Researcher: The target is KorC, with this sequence: MSENNTEVIRGLIEAGTFNGYTLVNGEDWQKPTPQEIELVRALIPMTDIQLANRLDVDERTIRKWKSGQTRMVYTTWCCLCWLAGLGMPLDKIISG

The starting nanobody, numbered sequentially along its chain like the target, is: DVQLVESGGGLVQPGGSLRLSCAYSGSISSIVSVDWYRQAPGKERELVAGIRFRPKAGADSTNYADSVKGRFTISRDSAKNTVYLQMNSLKPEDTAVYYCNADIGLPRDGYDYWGQGTQVTVSS

Predicted starting complex, target first:
Amino acid sequence: MSENNTEVIRGLIEAGTFNGYTLVNGEDWQKPTPQEIELVRALIPMTDIQLANRLDVDERTIRKWKSGQTRMVYTTWCCLCWLAGLGMPLDKIISG
Amino acid sequence: DVQLVESGGGLVQPGGSLRLSCAYSGSISSIVSVDWYRQAPGKERELVAGIRFRPKAGADSTNYADSVKGRFTISRDSAKNTVYLQMNSLKPEDTAVYYCNADIGLPRDGYDYWGQGTQVTVSS
């Protein structure tokens, strides 16, 4: 299941519609757009209530990320990527 | 798709210099790093030098294998979509096929993009 999610995001990165710098260590991290957040959210097989409980946030916070009203915190983003099966951006050190 | 084409290899005498080029094309906006590897006959492929595209830091970060430090310099020209490996004071043990490798920032997957390689031969 997570292998397929990696291929989905790879395809978007290759097409230029998903920024690969959202998926790296915080030293070089670029904040995802609301669209990129929704793409990763869609890969997580949980309801908004389930996800909110897992992350210990209010369900409305999840919807506010989509609209851009609530800033995406890097550590929360890492958790979303992990839950989506994409791996942990915290571990992606760009060589050098 | 990301494509990489190496060039600049050839035959050179010990002490000579060559500049290798790695031209990258396709979906290049997400490339986060480019590395040069080399493989001599009968040996395993080894990392030579790497360059990390650091948009926040303003300057790219570079790294080198101990065997080439002080002799090789990696750099890039983003306007030409090219990473260079300047190789000075070449030695016979530098003889190898040189490959460039690009990484697109996906943390879990080992999907690297590789060029076809360029031969460097250092011989008197």

Modeller: Every structure and outcome here is a computed prediction, and none comes from measuring affinity.

Researcher: The first round makes Ile31→Ser/Tyr111→Leu, in the binder's CDR1 and CDR3. What happens?

Modeller: Predicted binding is weaker, so the starting design stays. One replacement swaps a hydrophobic side chain for a small polar one, and the other removes an aromatic ring. Neither design can be placed reliably on KorC, so contacts cannot explain the difference.

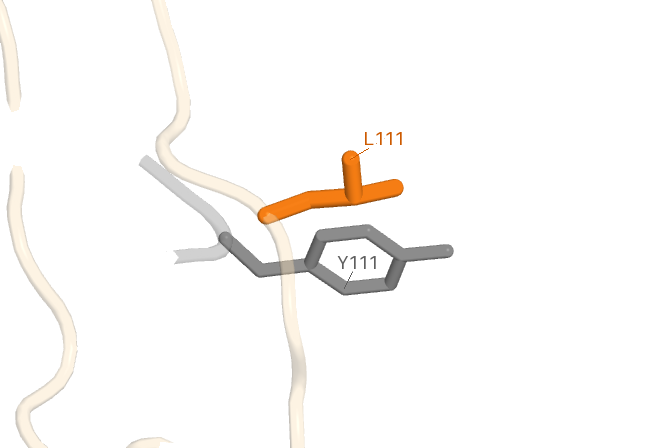
Tyr111→Leu, with the old binder laid onto the new pose and no target residue near enough to draw; close-ups show old side chains in gray, new ones in orange and target residues in blue. These views use one predicted model apiece and draw its polar contacts as dashes; the text goes by what most predictions agree on, which may be fewer bonds.

Researcher: What about Pro55→Thr/Ile104→Val, in CDR2 and CDR3?

Modeller: That pair comes out behind the start in the prediction and is dropped. Threonine frees the backbone that proline restrains, and valine is one carbon smaller than isoleucine. The pose remains uncertain, and the two effects cannot be separated.

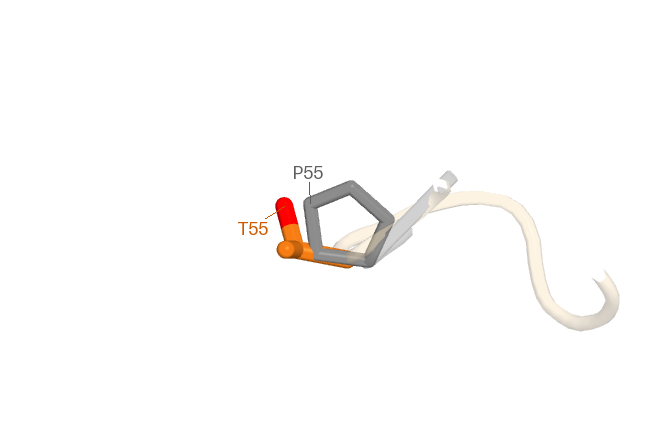
Pro55→Thr, with the old binder laid onto the new pose and no target residue within drawing range.

Researcher: And Ser33→Asp, in CDR1?

Modeller: Predicted binding is about the same. The binder does now take a credible pose, with Asp33 resting against the target's Ile94 and Ser95 and hydrogen-bonding to the Ser95 backbone. Those contacts bring no clear advantage, so Ser33 stays.

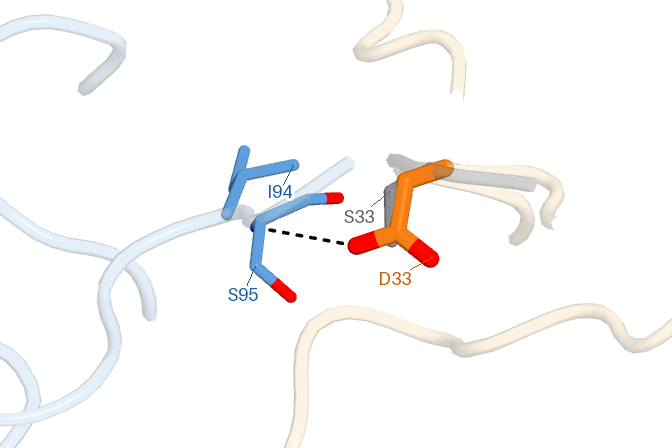
Ser33→Asp beside the target's Ile94 and Ser95.

Researcher: How does Gly105→Ser in CDR3 fare?

Modeller: It scores below the start and is not kept. Serine adds a small polar side chain and reduces backbone freedom, but there is no dependable pose in which to judge either effect.

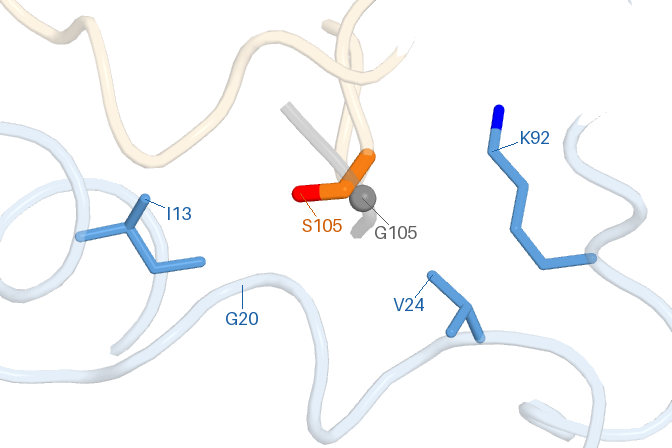
Gly105→Ser with the target's Ile13, Gly20, Val24 and Lys92.

Researcher: And its neighbour, Leu106→Asp?

Modeller: Predicted affinity decreases, so leucine stays. Exchanging a hydrophobic side chain for a charged one could be costly if this position is buried, though the placement is too uncertain to show that.

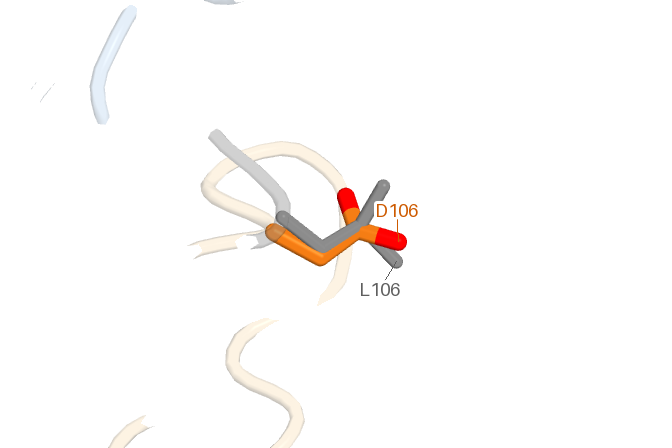
Leu106→Asp, with the old binder laid onto the new pose and no target residue close enough to show.

Researcher: What does Tyr113→Asn do, at the end of CDR3?

Modeller: It is expected to hurt, and the start remains the best design so far. A large ring gives way to a short amide, but neither version has trustworthy contacts to explain the result.

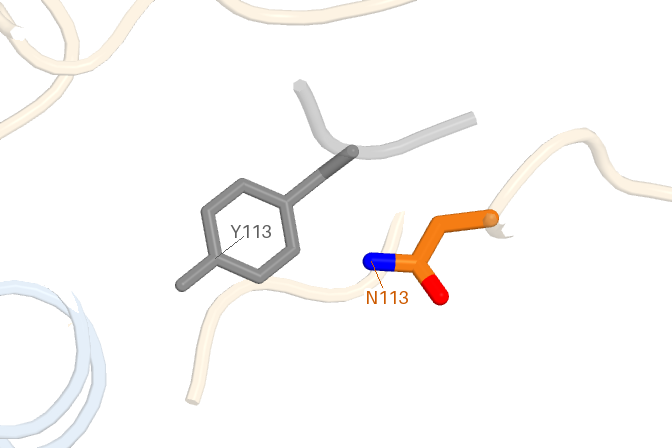
Tyr113→Asn, with the old binder laid onto the new pose and no target residue nearby to draw.

Researcher: What about Ser27→Phe, in CDR1?

Modeller: Predicted binding is stronger, and this becomes the best design so far. The binder now has a well-defined pose, in which Phe27 lies against Ile13 and Glu14 on a target helix and Gly16 in the adjoining loop. The ring probably covers nonpolar surface that serine is too small to reach.

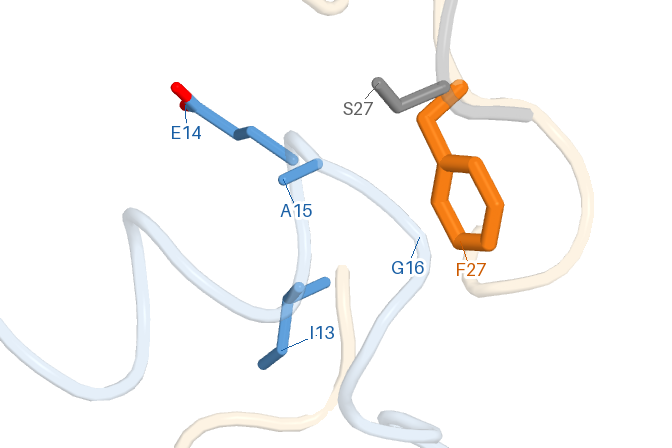
Ser27→Phe with the target's Ile13, Glu14, Ala15 and Gly16.

Researcher: From that design, what does Phe27→Ser/Pro55→Gly give?

Modeller: Predicted affinity decreases sharply, and the pair is dropped. Previously Phe27 met the target's Ile13, Glu14 and Gly16, while Pro55 in CDR2 sat against its Tyr21. With both rings gone, the pose becomes uncertain again. That fits a supporting role for Phe27, although this round cannot divide the loss between the replacements.

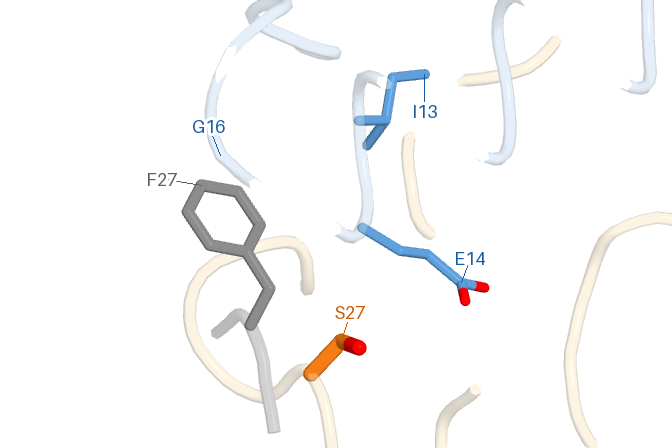
Phe27→Ser with the target's Ile13, Glu14 and Gly16.

Researcher: And Ser30→Ala/Pro55→Gly, in CDR1 and CDR2?

Modeller: That scores below the best design so far and is not carried forward. Ser30 hydrogen-bonds to the backbone of the target's Gly20, whereas alanine has no hydroxyl and leans on Ile13 instead. Gly55 only grazes the target's Tyr21 and Asp28.

Elsewhere, the binder's Phe27 leaves Ile13, its Ile31 loses a backbone hydrogen bond to Tyr21, and its Arg52 loses a salt bridge to Glu27. Either replacement could be behind this wider loosening.

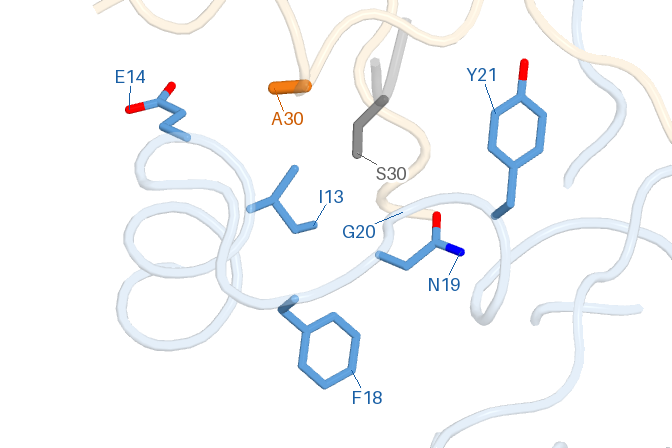
Ser30→Ala with the target's Ile13, Glu14, Phe18, Asn19, Gly20 and Tyr21.

Researcher: How does Arg108→Pro in CDR3 compare?

Modeller: It comes out behind in the prediction, so arginine stays. Arg108 hydrogen-bonds to the target's Ser2 and the backbone of its Gly85. Proline can donate neither bond and only brushes Thr6 and Leu86. The binder's Asn63 gains contact with the target's Ser95, apparently too little to compensate.

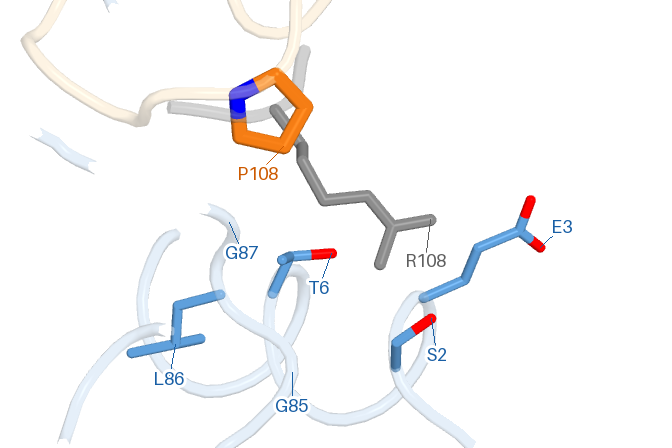
Arg108→Pro with the target's Ser2, Glu3, Thr6, Gly85, Leu86 and Gly87.

Researcher: What about Pro55→Gly alone?

Modeller: Predicted binding is weaker, and proline is retained. Its ring sits against the target's Tyr21, while glycine makes only glancing contact with Tyr21 and Asp28. Proline often pairs well with aromatic rings and may also hold CDR2 in shape. This replacement could therefore account for some of the loss in both earlier pairs containing it.

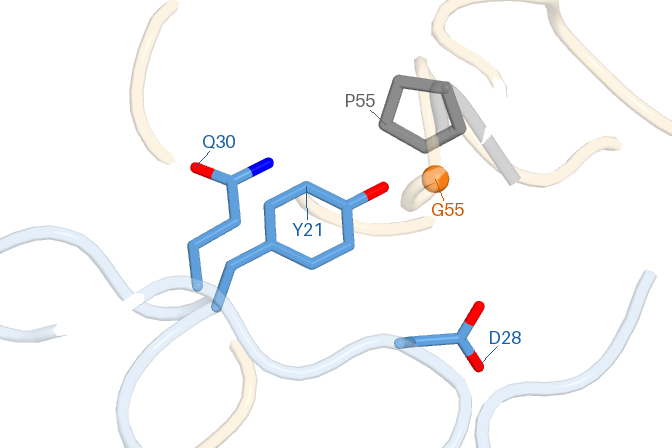
Pro55→Gly with the target's Tyr21, Asp28 and Gln30.

Researcher: What happens with Ser30→Ala/Gly105→Phe, in CDR1 and CDR3?

Modeller: Predicted affinity increases greatly, making this the best design so far. Gly105 only skims the target's Gly20, Leu23, Val24 and Lys92, whereas Phe105 settles against Ile13, Gly20, Tyr21 and Val24, a largely nonpolar patch suited to an aromatic ring. Ala30 gives up serine's hydrogen bond to Gly20 and lightly touches Ile13 and Glu14.

The pose also shifts. The binder's Arg54 gains contact with the target's Ile94 and Ser95, and the Leu106 backbone hydrogen-bonds to Arg10. The binder's Asp1 is no longer close to the like charge of Glu14, while Phe27 loses Ile13 and Ile31 loses its backbone bond to Tyr21. Filling the patch with Phe105 is a plausible explanation, but neither replacement appears alone, so the gain belongs to the pair.

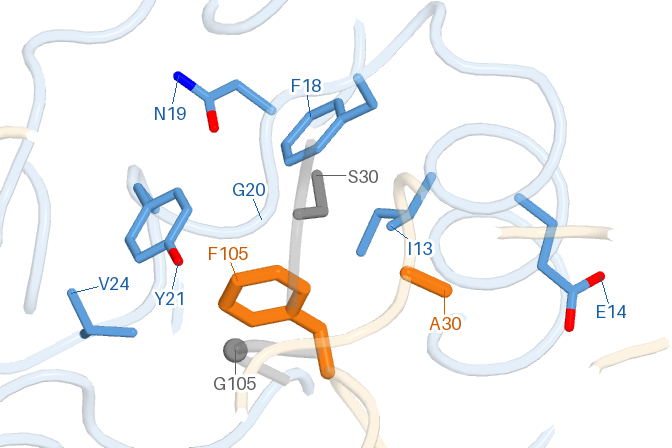
Gly105→Phe and Ser30→Ala with the target's Ile13, Glu14, Phe18, Asn19, Gly20, Tyr21 and Val24.

Researcher: On that design, what does Arg54→Glu in CDR2 do?

Modeller: Predicted binding is much weaker, so Arg54 stays. It forms a salt bridge with the target's Asp28 and lies along Asp28, Ile94 and Ser95. Glutamate is shorter, has the same charge as Asp28, and ends up just grazing Tyr21.

The binder shifts, and its Lys56 loses contact with Asp28 and hydrogen bonds to the Gly26 and Trp29 backbones. New salt bridges, from the binder's Arg52 to Asp28 and its Asp103 to Lys92, do not make up for this, nor does Asn63 meeting the target's Gly96. The acidic target loop seems to favor a positive partner at 54.

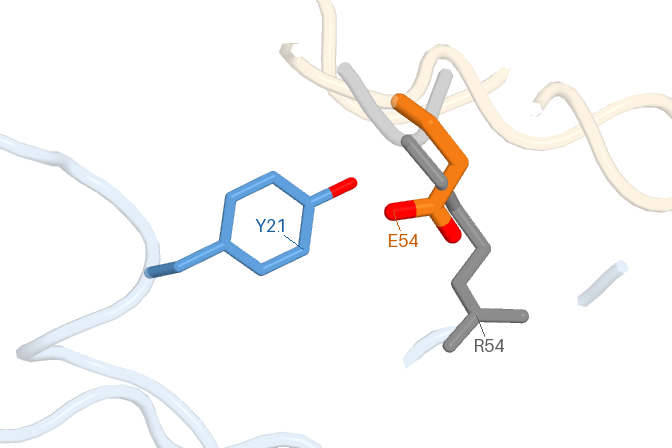
Arg54→Glu beside the target's Tyr21, with the old binder laid onto the new pose.

Researcher: And Arg54→Asn/Pro107→Gln, in CDR2 and CDR3?

Modeller: The pair scores far below the best design so far and is dropped. No reliable pose remains. Short, neutral asparagine cannot reproduce arginine's salt bridge to the target's Asp28. Pro107 has only marginal contact with the target's Arg10, but it may shape CDR3, so the loss cannot be assigned to position 54 alone.

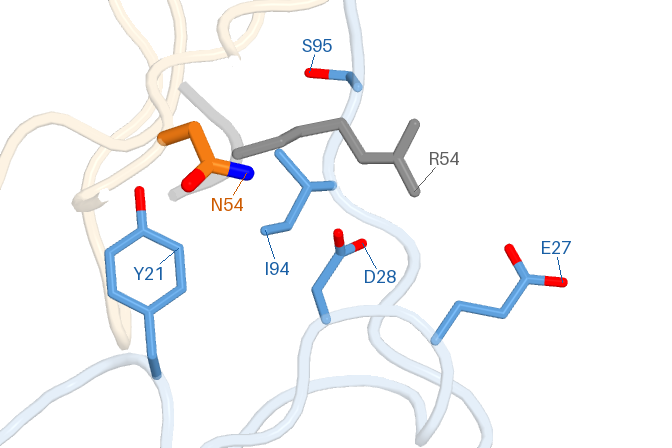
Arg54→Asn with the target's Tyr21, Glu27, Asp28, Ile94 and Ser95.

Researcher: What about Leu106→Gln/Arg108→Ser, both in CDR3?

Modeller: They come out far behind in the prediction, and neither is kept. Leu106 nestles against the target's Ile9, Ile13 and Leu23, with its backbone bonded to Arg10. Arg108 now forms a salt bridge with the target's Glu14 and lies against Arg10 despite their like charges. The variant has no dependable placement. Glutamine is probably too polar for that patch, and serine cannot form the salt bridge, but their shares of the loss are unknown.

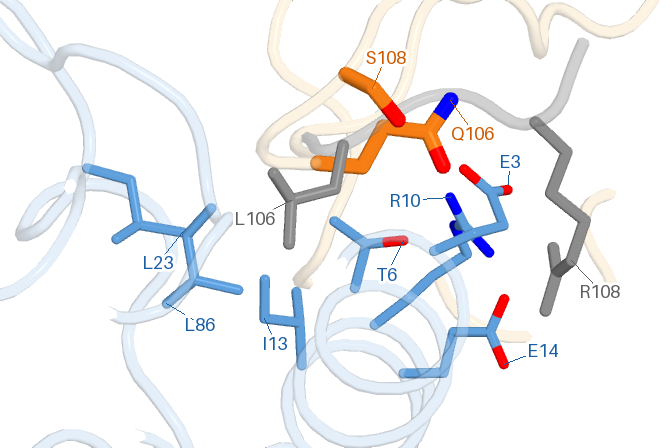
Leu106→Gln and Arg108→Ser, laid onto the earlier design's pose, with the target's Glu3, Thr6, Arg10, Ile13, Glu14, Leu23 and Leu86.

Researcher: How does Lys56→Tyr in CDR2 fare?

Modeller: Predicted affinity decreases steeply, so lysine stays. Lys56 runs along the target's Glu27 and Asp28 and hydrogen-bonds to the backbones of Gly26 and Trp29. Tyrosine instead meets Tyr21, Asp28 and Gln30, with a hydrogen bond to Asp28.

The binder's Asp103 and Ile104 gain a salt bridge and a backbone hydrogen bond, respectively, to the target's Lys92, but Arg54 no longer lies against Asp28, Ile94 or Ser95. A flexible, positive side chain seems to suit this loop better than a rigid, neutral ring.

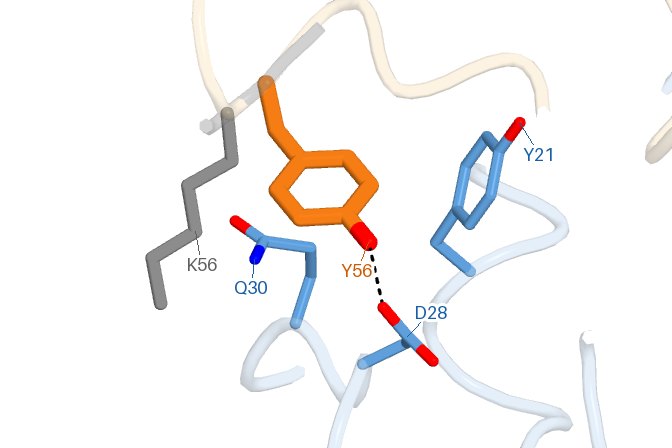
Lys56→Tyr with the target's Tyr21, Asp28 and Gln30.

Researcher: And Leu106→Phe, in CDR3?

Modeller: It is expected to hurt a great deal, and leucine stays. Phenylalanine keeps the contacts with the target's Ile9 and Leu23 and the backbone bond to Arg10. It also lies against Thr6, Arg10 and Leu86, but loses Ile13. Over in CDR2, Arg54 comes away from the target's Ile94 and Ser95. The bulkier ring may change how the binder sits, so reaching more residues need not mean a better fit.

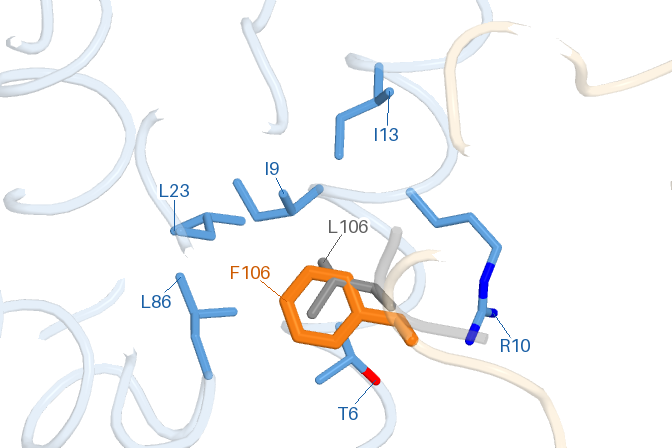
Leu106→Phe with the target's Thr6, Ile9, Arg10, Ile13, Leu23 and Leu86.

Researcher: Which design is best overall?

Modeller: The one carrying Ser27→Phe/Ser30→Ala/Gly105→Phe. Its predicted binding is much stronger than that of the start, and its interface is modelled with confidence. Its sequence is: DVQLVESGGGLVQPGGSLRLSCAYSGFISAIVSVDWYRQAPGKERELVAGIRFRPKAGADSTNYADSVKGRFTISRDSAKNTVYLQMNSLKPEDTAVYYCNADIFLPRDGYDYWGQGTQVTVSS

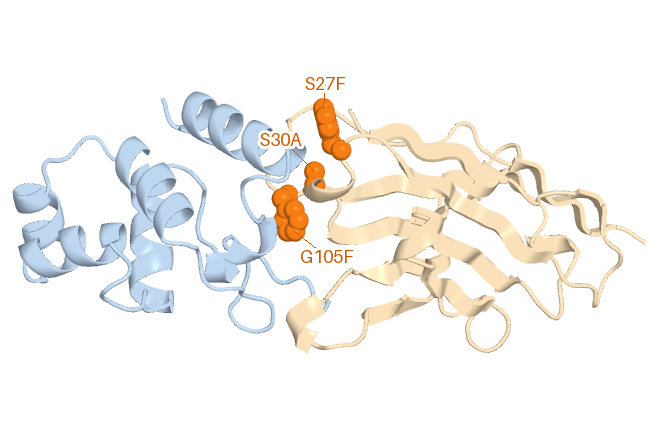
The whole final complex, with the target in pale blue, the binder in pale orange and the side chains that differ from the start as orange spheres.

Researcher: What does this target want from a binder?

Modeller: The predictions favor hydrophobic CDR3 side chains on the target's helices and neighbouring loop: Phe105 against Ile13, Gly20, Tyr21 and Val24, and Leu106 against Ile9, Ile13 and Leu23. Beside them, the binder's Arg108 supplies a positive partner for Glu14. In CDR1 they favor an aromatic ring at 27, also against Glu14. Ala30 accompanies Phe105, though its own contribution is unresolved.

In CDR2 they favor long, positive side chains at 54 and 56 for the target's acidic loop around Glu27 and Asp28, with proline at 55 against Tyr21. The binder's Phe53 adds a backbone hydrogen bond to Tyr21. Its Arg52 bonds to the backbones of the target's Ile94 and Ser95, and Val32 also meets Ile94, although positions 32, 52 and 53 are never varied.

The predictions argue against a negative charge at 54, glycine at 55, tyrosine at 56, serine at 105, proline at 108, and either aspartate or a bulky ring at 106. Above all, they favor side chains that fit their own patch while letting CDR2 and CDR3 stay seated together.